A leucine sits directly beside an aspartate on one of the target's helices, placing a greasy side chain next to a negative charge. The target is an archaeal PIN domain-containing protein, and the binder is a 63-residue minibinder with an opening loop and two helices.

Target sequence: MERVVLDTNLFINLMIETELTEKAKFLLKKVVTNYKPIILSNIFEETIFILIREELKVRGNISRFHEVIDYIEKRDYKDMKLYKEFINLLNDLNIEFLTNRFDVSDFKDILEGYRLLPNDALIAATCRFYGIRRIATFDDDFRRVKFLKVVEV

Starting binder: MRRIRIVLVDFLIAILDSQLARRQKRAKESGDDPGAAAELEAAREHIKAVKERLRRREREARQ

Predicted complex (target, then binder):
Amino acid sequence: MERVVLDTNLFINLMIETELTEKAKFLLKKVVTNYKPIILSNIFEETIFILIREELKVRGNISRFHEVIDYIEKRDYKDMKLYKEFINLLNDLNIEFLTNRFDVSDFKDILEGYRLLPNDALIAATCRFYGIRRIATFDDDFRRVKFLKVVEV
Amino acid sequence: MRRIRIVLVDFLIAILDSQLARRQKRAKESGDDPGAAAELEAAREHIKAVKERLRRREREARQ
């Protein structure tokens, strides 16, 4: 079964209600049903961090970056729920975890050649390393990447 | 206004049902392979357990 990488913005729009939530639901169902869903380590970390920040913003009015850092340093995570639900989601749907792998020269060529932000270049370079050709994302920048296909909604 | 949401139980159950239906179809297309039958049964048990956990969480959230 063909592998598909699930990008951060899919999970964020699923876990936080936005105008894209219904599209995120449809896209996740499509991938999990028809493909082998993959999450990369940088996507996992970025999603966790954003979900922590969003929960602190809503629950505690903590939004400034230094406030987030202070909260994390001084309190444990036991009362936080959203990132734990994300981890449960990955397990419940058998989403496979892969570490980022790439050659540094290949990363540089992808970053410069496709004019990607570094986090996106890391995703693309890792996809190339594993031979993964599809990504589920709302980021149109990946459409510039010749060796990747964006899953259509 | 954005809302933080716990992932919707009905949505996840619908996905799990779709996964199971597709696995059942693929197992039938693969013939009577004993390894495929065991994997399908393991998937059924996993999905059943996940559904029970999701329904319990939904009941607790409503209280």
């Amino acid at each position: 079964m063909e592998r598909v990488v699930l990008d951060t913005n899919l999970f964020i729009n699923l876990m936080i209600e936005t105008e894209l939530t219904e599209k995120a639901k449809f896209l996740l169902k499509k991938v999990v049903t028809n493909y082998k869903p993959i999450i990369l380590s940088n996507i996992f970390e970025e999603t966790i961090f954003i979900l922590i920040r969003e929960e602190l913003k809503v629950r505690g009015n903590i939004s400034r970056f230094h406030e987030v850092i202070d909260y994390i340093e001084k309190r444990d995570y036991k009362d936080m729920k959203l990132y734990k639900e994300f981890i449960n989601l990955l397990n419940d749907l058998n989403i496979e975890f892969l570490t980022n792998r790439f050659d540094v020269s290949d990363f540089k060529d992808i970053l410069e050649g496709y004019r990607l932000l570094p986090n996106d270049a890391l995703i693309a370079a890792t996809c190339r390393f594993y031979g993964i050709r599809r990504i589920a994302t709302f980021d149109d920048d990946f459409r510039r990447v010749k060796f990747l296909k964006v899953v259509e909604v | 206004m954005r809302r933080i949401r716990i992932v919707l139980v009905d949505f996840l159950i619908a996905i799990l049902d779709s996964q199971l239906a597709r696995r059942q179809k693929r197992a039938k297309e693969s013939g009577d392979d004993p390894g495929a039958a065991a994997e399908l049964e393991a998937a059924r048990e996993h999905i059943k357990a996940v559904k029970e956990r999701l329904r319990r969480r939904e009941r607790e959230a409503r209280q």

All structures here are computer models, and every binding outcome is predicted from them rather than measured. Each round mutates the binder's parent sequence, meaning the best design so far.

## Round 1: Positions 2 and 23

Binder R2, in the loop, rests on target I16, while R23 in the first helix has no steady partner. Does R2→H + R23→Q undermine what the parent sequence does well?

Prediction: Yes, it weakens binding, and the parent stays. The variant has no reliable pose, so the cause is unclear.

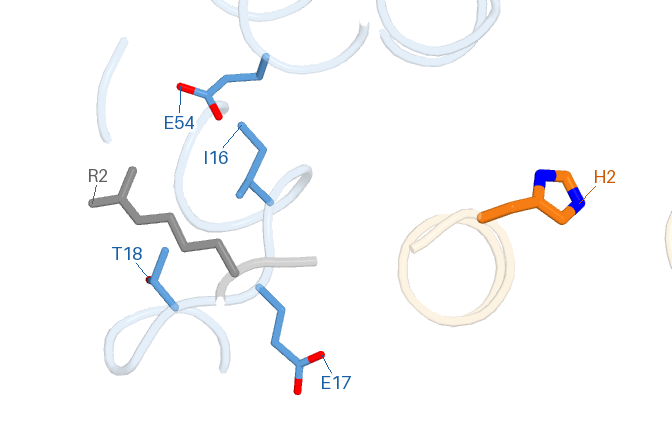
R2→H, overlaid on the earlier pose near target I16 and E17, with the old side chain gray, the new one orange and target residues blue. In every panel, a dashed line is a polar contact in that particular model; the discussion ignores those that don't recur across predictions.

## Round 2: Positions 16 and 57

Binder L16 grazes target D92 and L93, and R57 in the second helix forms a salt bridge with target E85. Does L16→M + R57→N bind more tightly or more loosely?

Prediction: Neither; it binds about as well, and the parent stays. The pose is uncertain, but the result suggests that this salt bridge is dispensable at this stage.

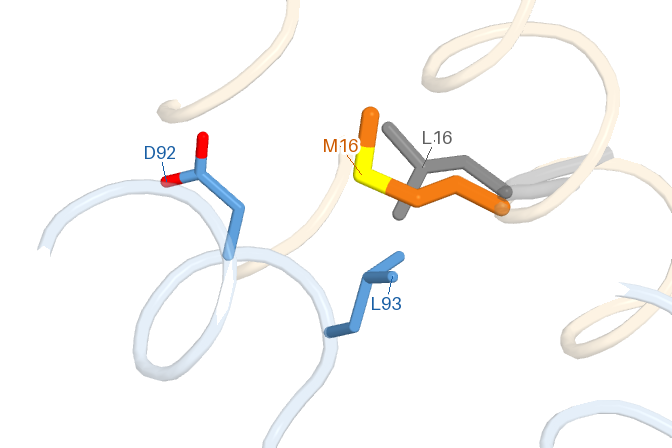
L16→M beside target D92 and L93.

## Round 3: Positions 2 and 3

Binder R2 lies against target I16, and R3 makes a backbone-to-backbone hydrogen bond with target E17. Which binds more strongly, R2→G + R3→K or the parent?

Prediction: They look equivalent, so the parent stays. The variant cannot be placed with confidence, though neither arginine side chain seems essential here.

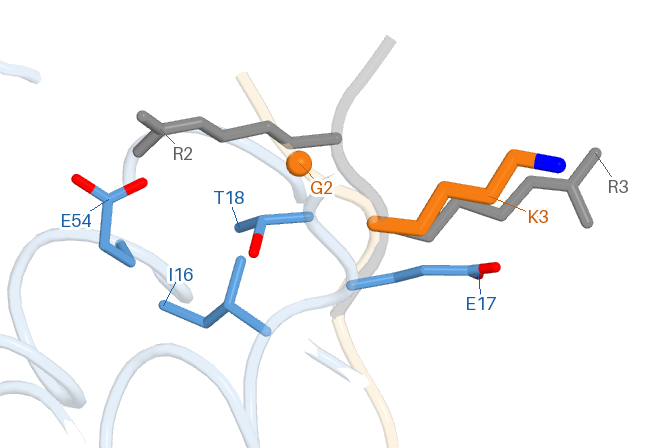
R2→G + R3→K near target I16 and E17.

## Round 4: Positions 12 and 15

In the first helix, binder L12 touches target L93, and I15 nestles among target L28, K29, V32 and L93. Would L12→V + I15→V disrupt binding?

Prediction: No, it enhances binding, and both mutations are carried forward. V12 only brushes target L89, D92 and L93, while V15 keeps K29, V32 and L93. Binder S18 gains a hydrogen bond to target T33, and binder H46 gains one to the backbone of target D92. Smaller side chains may let the helices settle closer, though neither mutation can take sole credit.

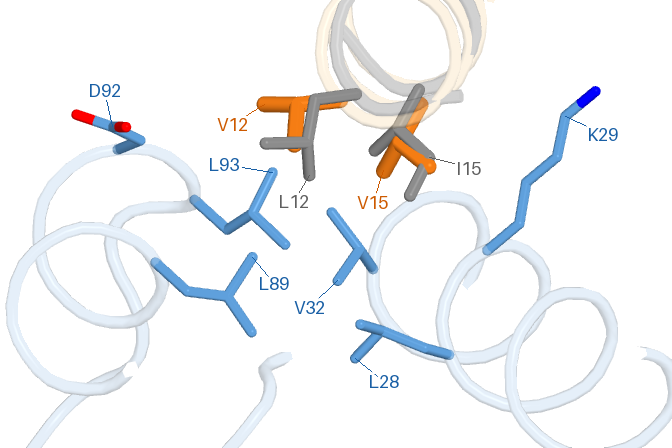
L12→V + I15→V facing target L28, K29, V32 and L93.

## Round 5: Positions 7 and 9

Binder V7, in the loop, lies on target M15 and L89, and V9 makes no lasting contact. Is a colleague right to expect V7→E + V9→R to bind more poorly?

Prediction: No, it binds more strongly and becomes the parent. E7 lies near the like charge of target E17, and R9 finds no partner. Binder R5 loses its backbone bond to target M15 but also escapes the like charge of target K25. These contacts do not readily explain the gain.

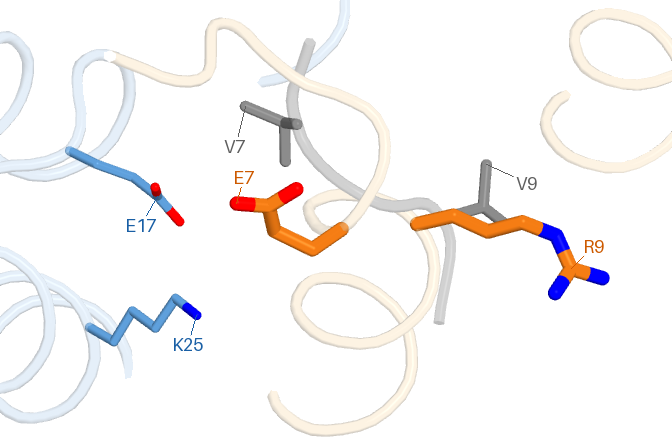
V7→E + V9→R near target E17 and K25, with the old binder overlaid on the new pose.

## Round 6: Positions 5 and 53

Binder R5 now has no steady contact, and R53 in the second helix forms a salt bridge with target D92. Is R5→I + R53→E likely to make the binder stickier?

Prediction: Yes, likely stickier, and both mutations are kept. I5 packs against target M15 and E17 and restores the backbone bond to M15, while E53 has no steady partner. Binder L8 also reaches target L89. Isoleucine favors an extended backbone, so better loop anchoring may outweigh the lost salt bridge.

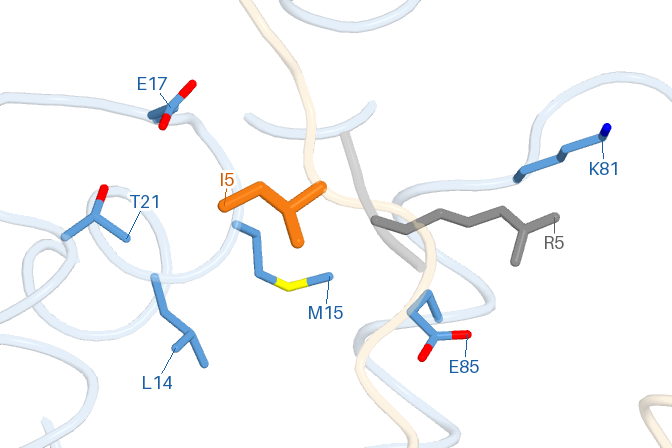
R5→I near target L14, M15 and E17.

## Round 7: Positions 8 and 19

Binder L8 leans on target L89, while Q19 touches target T33 and hydrogen-bonds to the backbone of target V32. Does L8→V + Q19→L undermine the parent's grip?

Prediction: Yes, it weakens binding, and the parent stays. V8 loses steady contact, and L19 only skims target V32 and T33. Valine may be too short, and leucine's side chain cannot hydrogen-bond; either could matter.

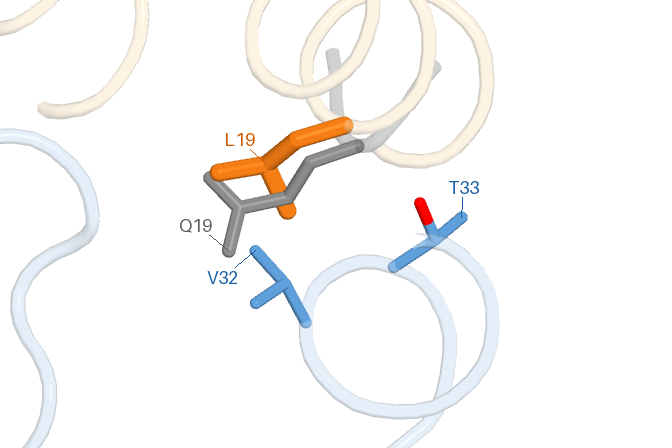
Q19→L beside target V32 and T33.

## Round 8: Positions 15 and 46

Binder V15 sits against target K29, V32 and L93. Binder H46 touches target N94 and bonds to the backbone of target D92. Does V15→A + H46→V bind more tightly or more loosely?

Prediction: More loosely, so the parent stays. A15 hardly reaches its neighbors, and V46 has no steady contact. An underfilled hydrophobic patch and a missing hydrogen bond are both plausible causes.

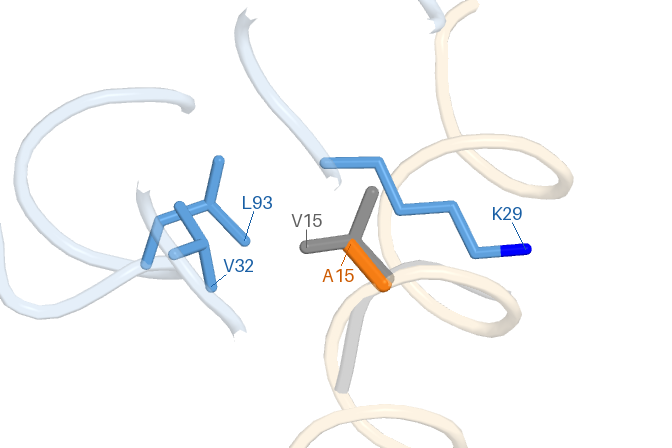
V15→A facing target K29, V32 and L93.

## Round 9: Position 15

Binder V15 again starts among target K29, V32 and L93. Which binds more strongly, V15→E or the parent?

Prediction: The parent, by a wide margin, and it stays. No dependable pose emerges. Burying a carboxylate against target V32 and L93 probably costs more than nearby K29 can repay.

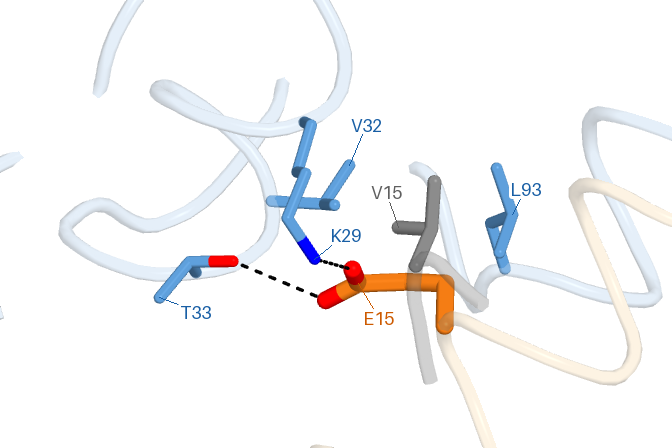
V15→E near target K29, V32, T33 and L93.

## Round 10: Position 22

Binder R22, in the first helix, touches target T33 and N34 and hydrogen-bonds to N34. Would R22→Q disrupt binding?

Prediction: No, it enhances binding and is carried forward. Q22 keeps only the contact with target T33, while binder R23 gains a hydrogen bond to that residue's backbone. The shorter, neutral side chain may give its neighbor room to engage.

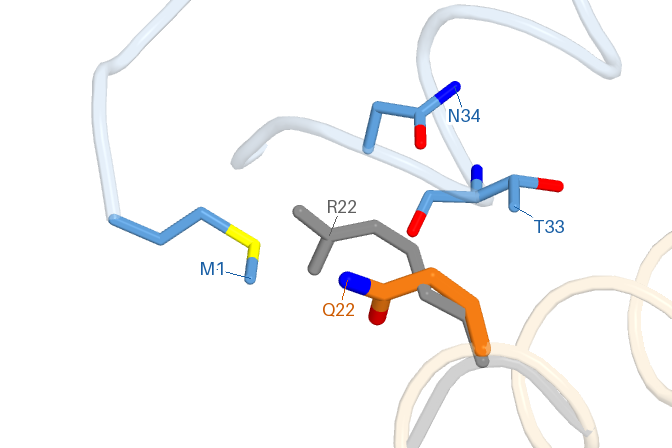
R22→Q near target M1, T33 and N34.

## Round 11: Position 4

Binder I4, in the loop, rests on target R59 and L82. Is it true that I4→H binds more poorly than the parent?

Prediction: No, binding is comparable, and the parent stays. H4 touches target E17 and hydrogen-bonds to the backbone of target L14. The loop loses its backbone bonds to target M15 and E17, but binder M1 meets target E55 and binder I5 meets target E85. Gains and losses appear to balance.

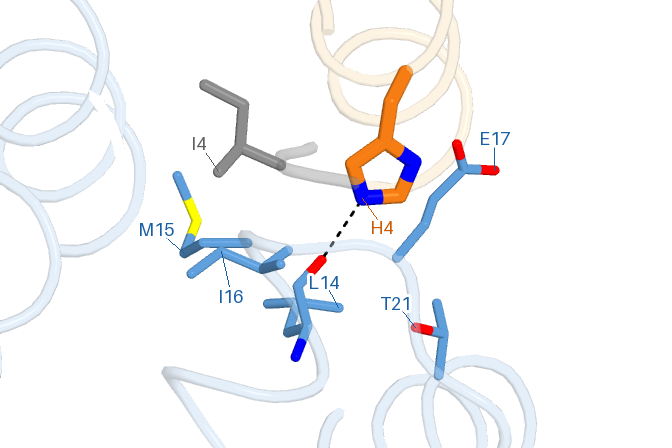
I4→H near target L14 and E17, with the old binder overlaid on the new pose.

## Round 12: Positions 22 and 57

Binder Q22 lies on target T33, while R57 now touches target N88 and forms a salt bridge with target D92. Is Q22→F + R57→I likely to make the binder stickier?

Prediction: No, likely far less sticky, and the parent stays. F22 grazes target T33, I57 loses contact, and the binder shifts, breaking the loop's backbone bonds. The ring may suit this polar edge poorly. The salt bridge may also matter more with D92 than it did with E85 in round 2.

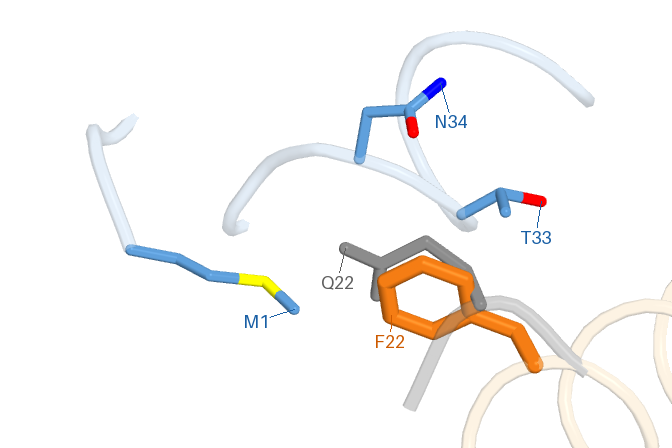
Q22→F near target M1, T33 and N34.

## Round 13: Position 19

Binder Q19 touches target T33 and bonds to the backbone of target V32. Does Q19→R undermine what the parent does well?

Prediction: No, it keeps pace, and the parent stays. R19 lies along target V32 and T33 without the hydrogen bond. Its long side chain may compensate through packing that leucine did not supply in round 7.

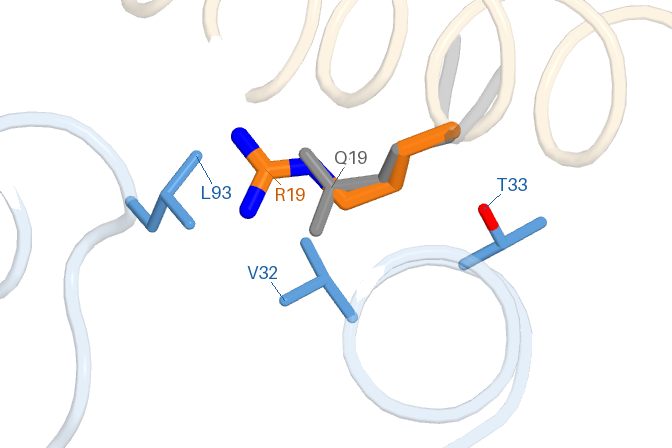
Q19→R near target V32, T33 and L93.

## Round 14: Positions 18 and 27

Binder S18 touches target K29 and hydrogen-bonds to target T33, while A27 has no steady partner. Does S18→I + A27→V bind more tightly or more loosely?

Prediction: More loosely, so the parent stays. I18 contacts both target residues but cannot make the hydrogen bond, and V27 remains unengaged. Losing the hydroxyl may be the cost, although both new residues also favor helices less than alanine does.

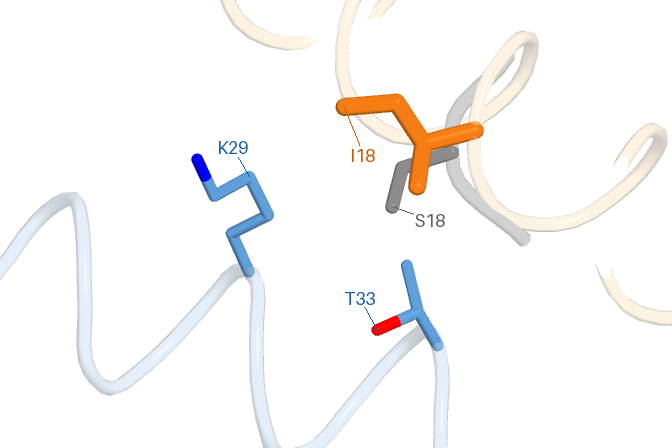
S18→I beside target K29 and T33.

## Round 15: Positions 11 and 18

Binder F11 rests its ring on target L14, K25 and L28, and S18 meets target K29 and T33. Which binds more strongly, F11→Q + S18→T or the parent?

Prediction: The parent, by far, and it stays. The variant has no trustworthy pose. Threonine retains a hydroxyl, so losing the ring is the likelier cause, but branching at position 18 may also be unwelcome.

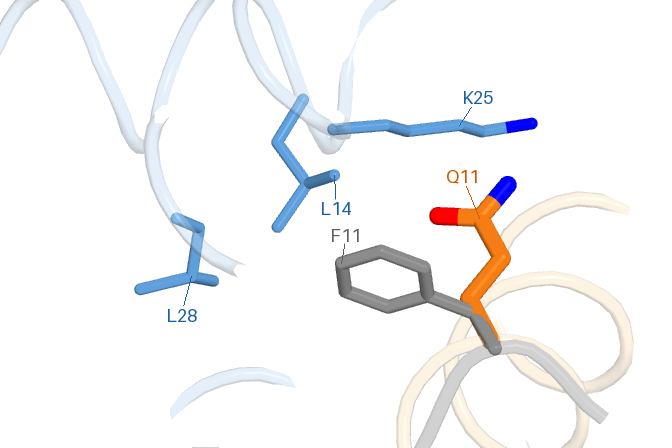
F11→Q, overlaid on the earlier pose near target L14, K25 and L28.

## Round 16: Positions 4 and 45

Binder I4 contacts target R59 and L82, and E45 in the second helix has no steady partner. Would I4→H + E45→A disrupt binding?

Prediction: No, binding looks undisturbed, and the parent stays. H4 again meets target L14 and E17, and the loop rearranges as in round 11. A45 remains unengaged and seems to make little difference.

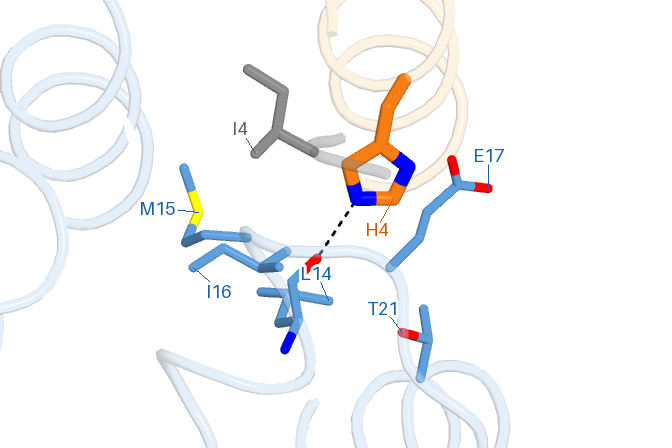
I4→H near target L14, M15 and E17, with the old binder overlaid on the new pose.

## Round 17: Positions 10 and 28

Binder D10 and K28, both in the first helix, make no lasting target contact. Is a colleague right that D10→I + K28→R binds more poorly?

Prediction: Yes, much more poorly, and the parent stays. Neither new residue engages the target, yet the binder shifts and the loop loses its backbone bonds. Direct contacts do not explain this; aspartate may help stabilize the start of the helix.

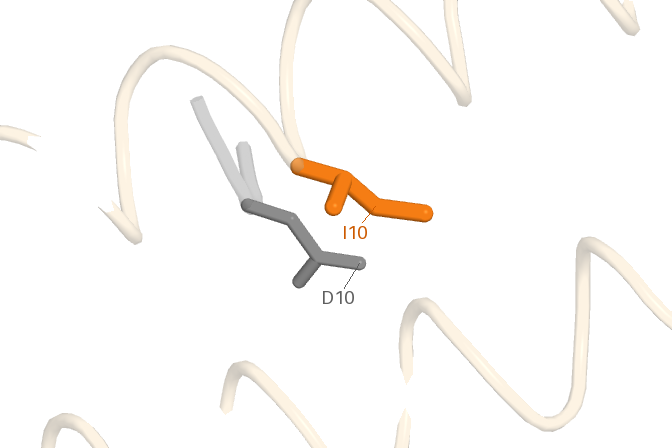
D10→I, with no target residue near enough to draw.

## Round 18: Positions 14 and 16

Binder A14 brushes target K29, and L16 now sits against target L93. Is A14→R + L16→E likely to make the binder stickier?

Prediction: No, likely far less sticky, and the parent stays. R14 approaches target K25, E16 only skims target D92 and L93, and the binder shifts, again losing the loop's backbone bonds. Each mutation brings like charges together, and E16 also gives up hydrophobic packing, so either could be responsible.

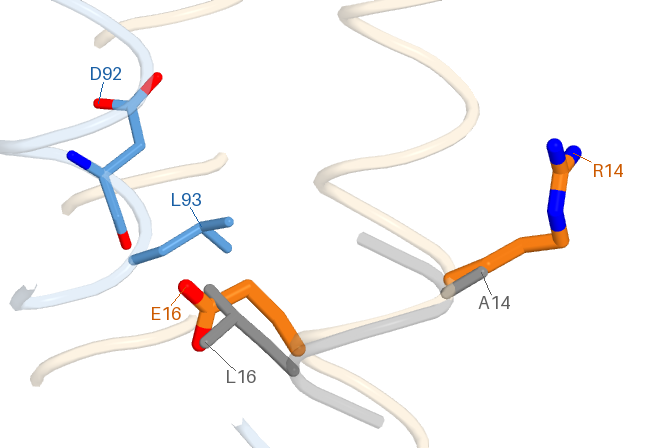
A14→R + L16→E, with target D92 and L93.

## The resulting design

The best design comes from round 10 and carries R5→I + V7→E + V9→R + L12→V + I15→V + R22→Q + R53→E. It is predicted to bind far better than the starting binder, with a confidently modeled interface.

Final binder: MRRIIIELRDFVIAVLDSQLAQRQKRAKESGDDPGAAAELEAAREHIKAVKEELRRREREARQ

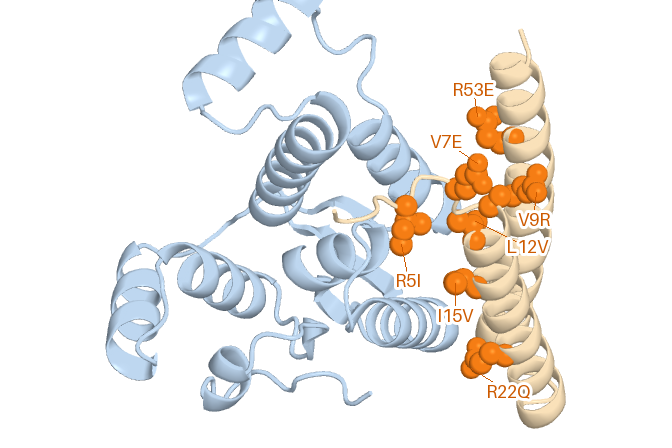
The final complex, with the target pale blue, the binder pale orange and side chains that differ from the start as orange spheres.

## What this target wants

The predictions favor a hydrophobic face on the binder's first helix. F11 covers target L14, K25 and L28, V15 fits among target K29, V32 and L93, and V12 and L16 also meet L93. Position 15 has the most direct evidence, as a charge there alone sharply lowers predicted binding.

Around this core, the models favor polar side chains: a small serine at 18 and glutamine at 22 toward target T33, glutamine or arginine at 19, and H46 and R57 toward target D92. In the binder's loop, they favor I5 along target M15 and E17 and L8 on target L89, while position 4 accepts isoleucine or histidine.

The predictions argue against shrinking position 15 to alanine, making 11 polar, adding bulky hydrophobic groups at 18 or 22, placing like charges at 14 and 16, and replacing D10 with isoleucine. These cautions come from paired mutations, so each remains an inference.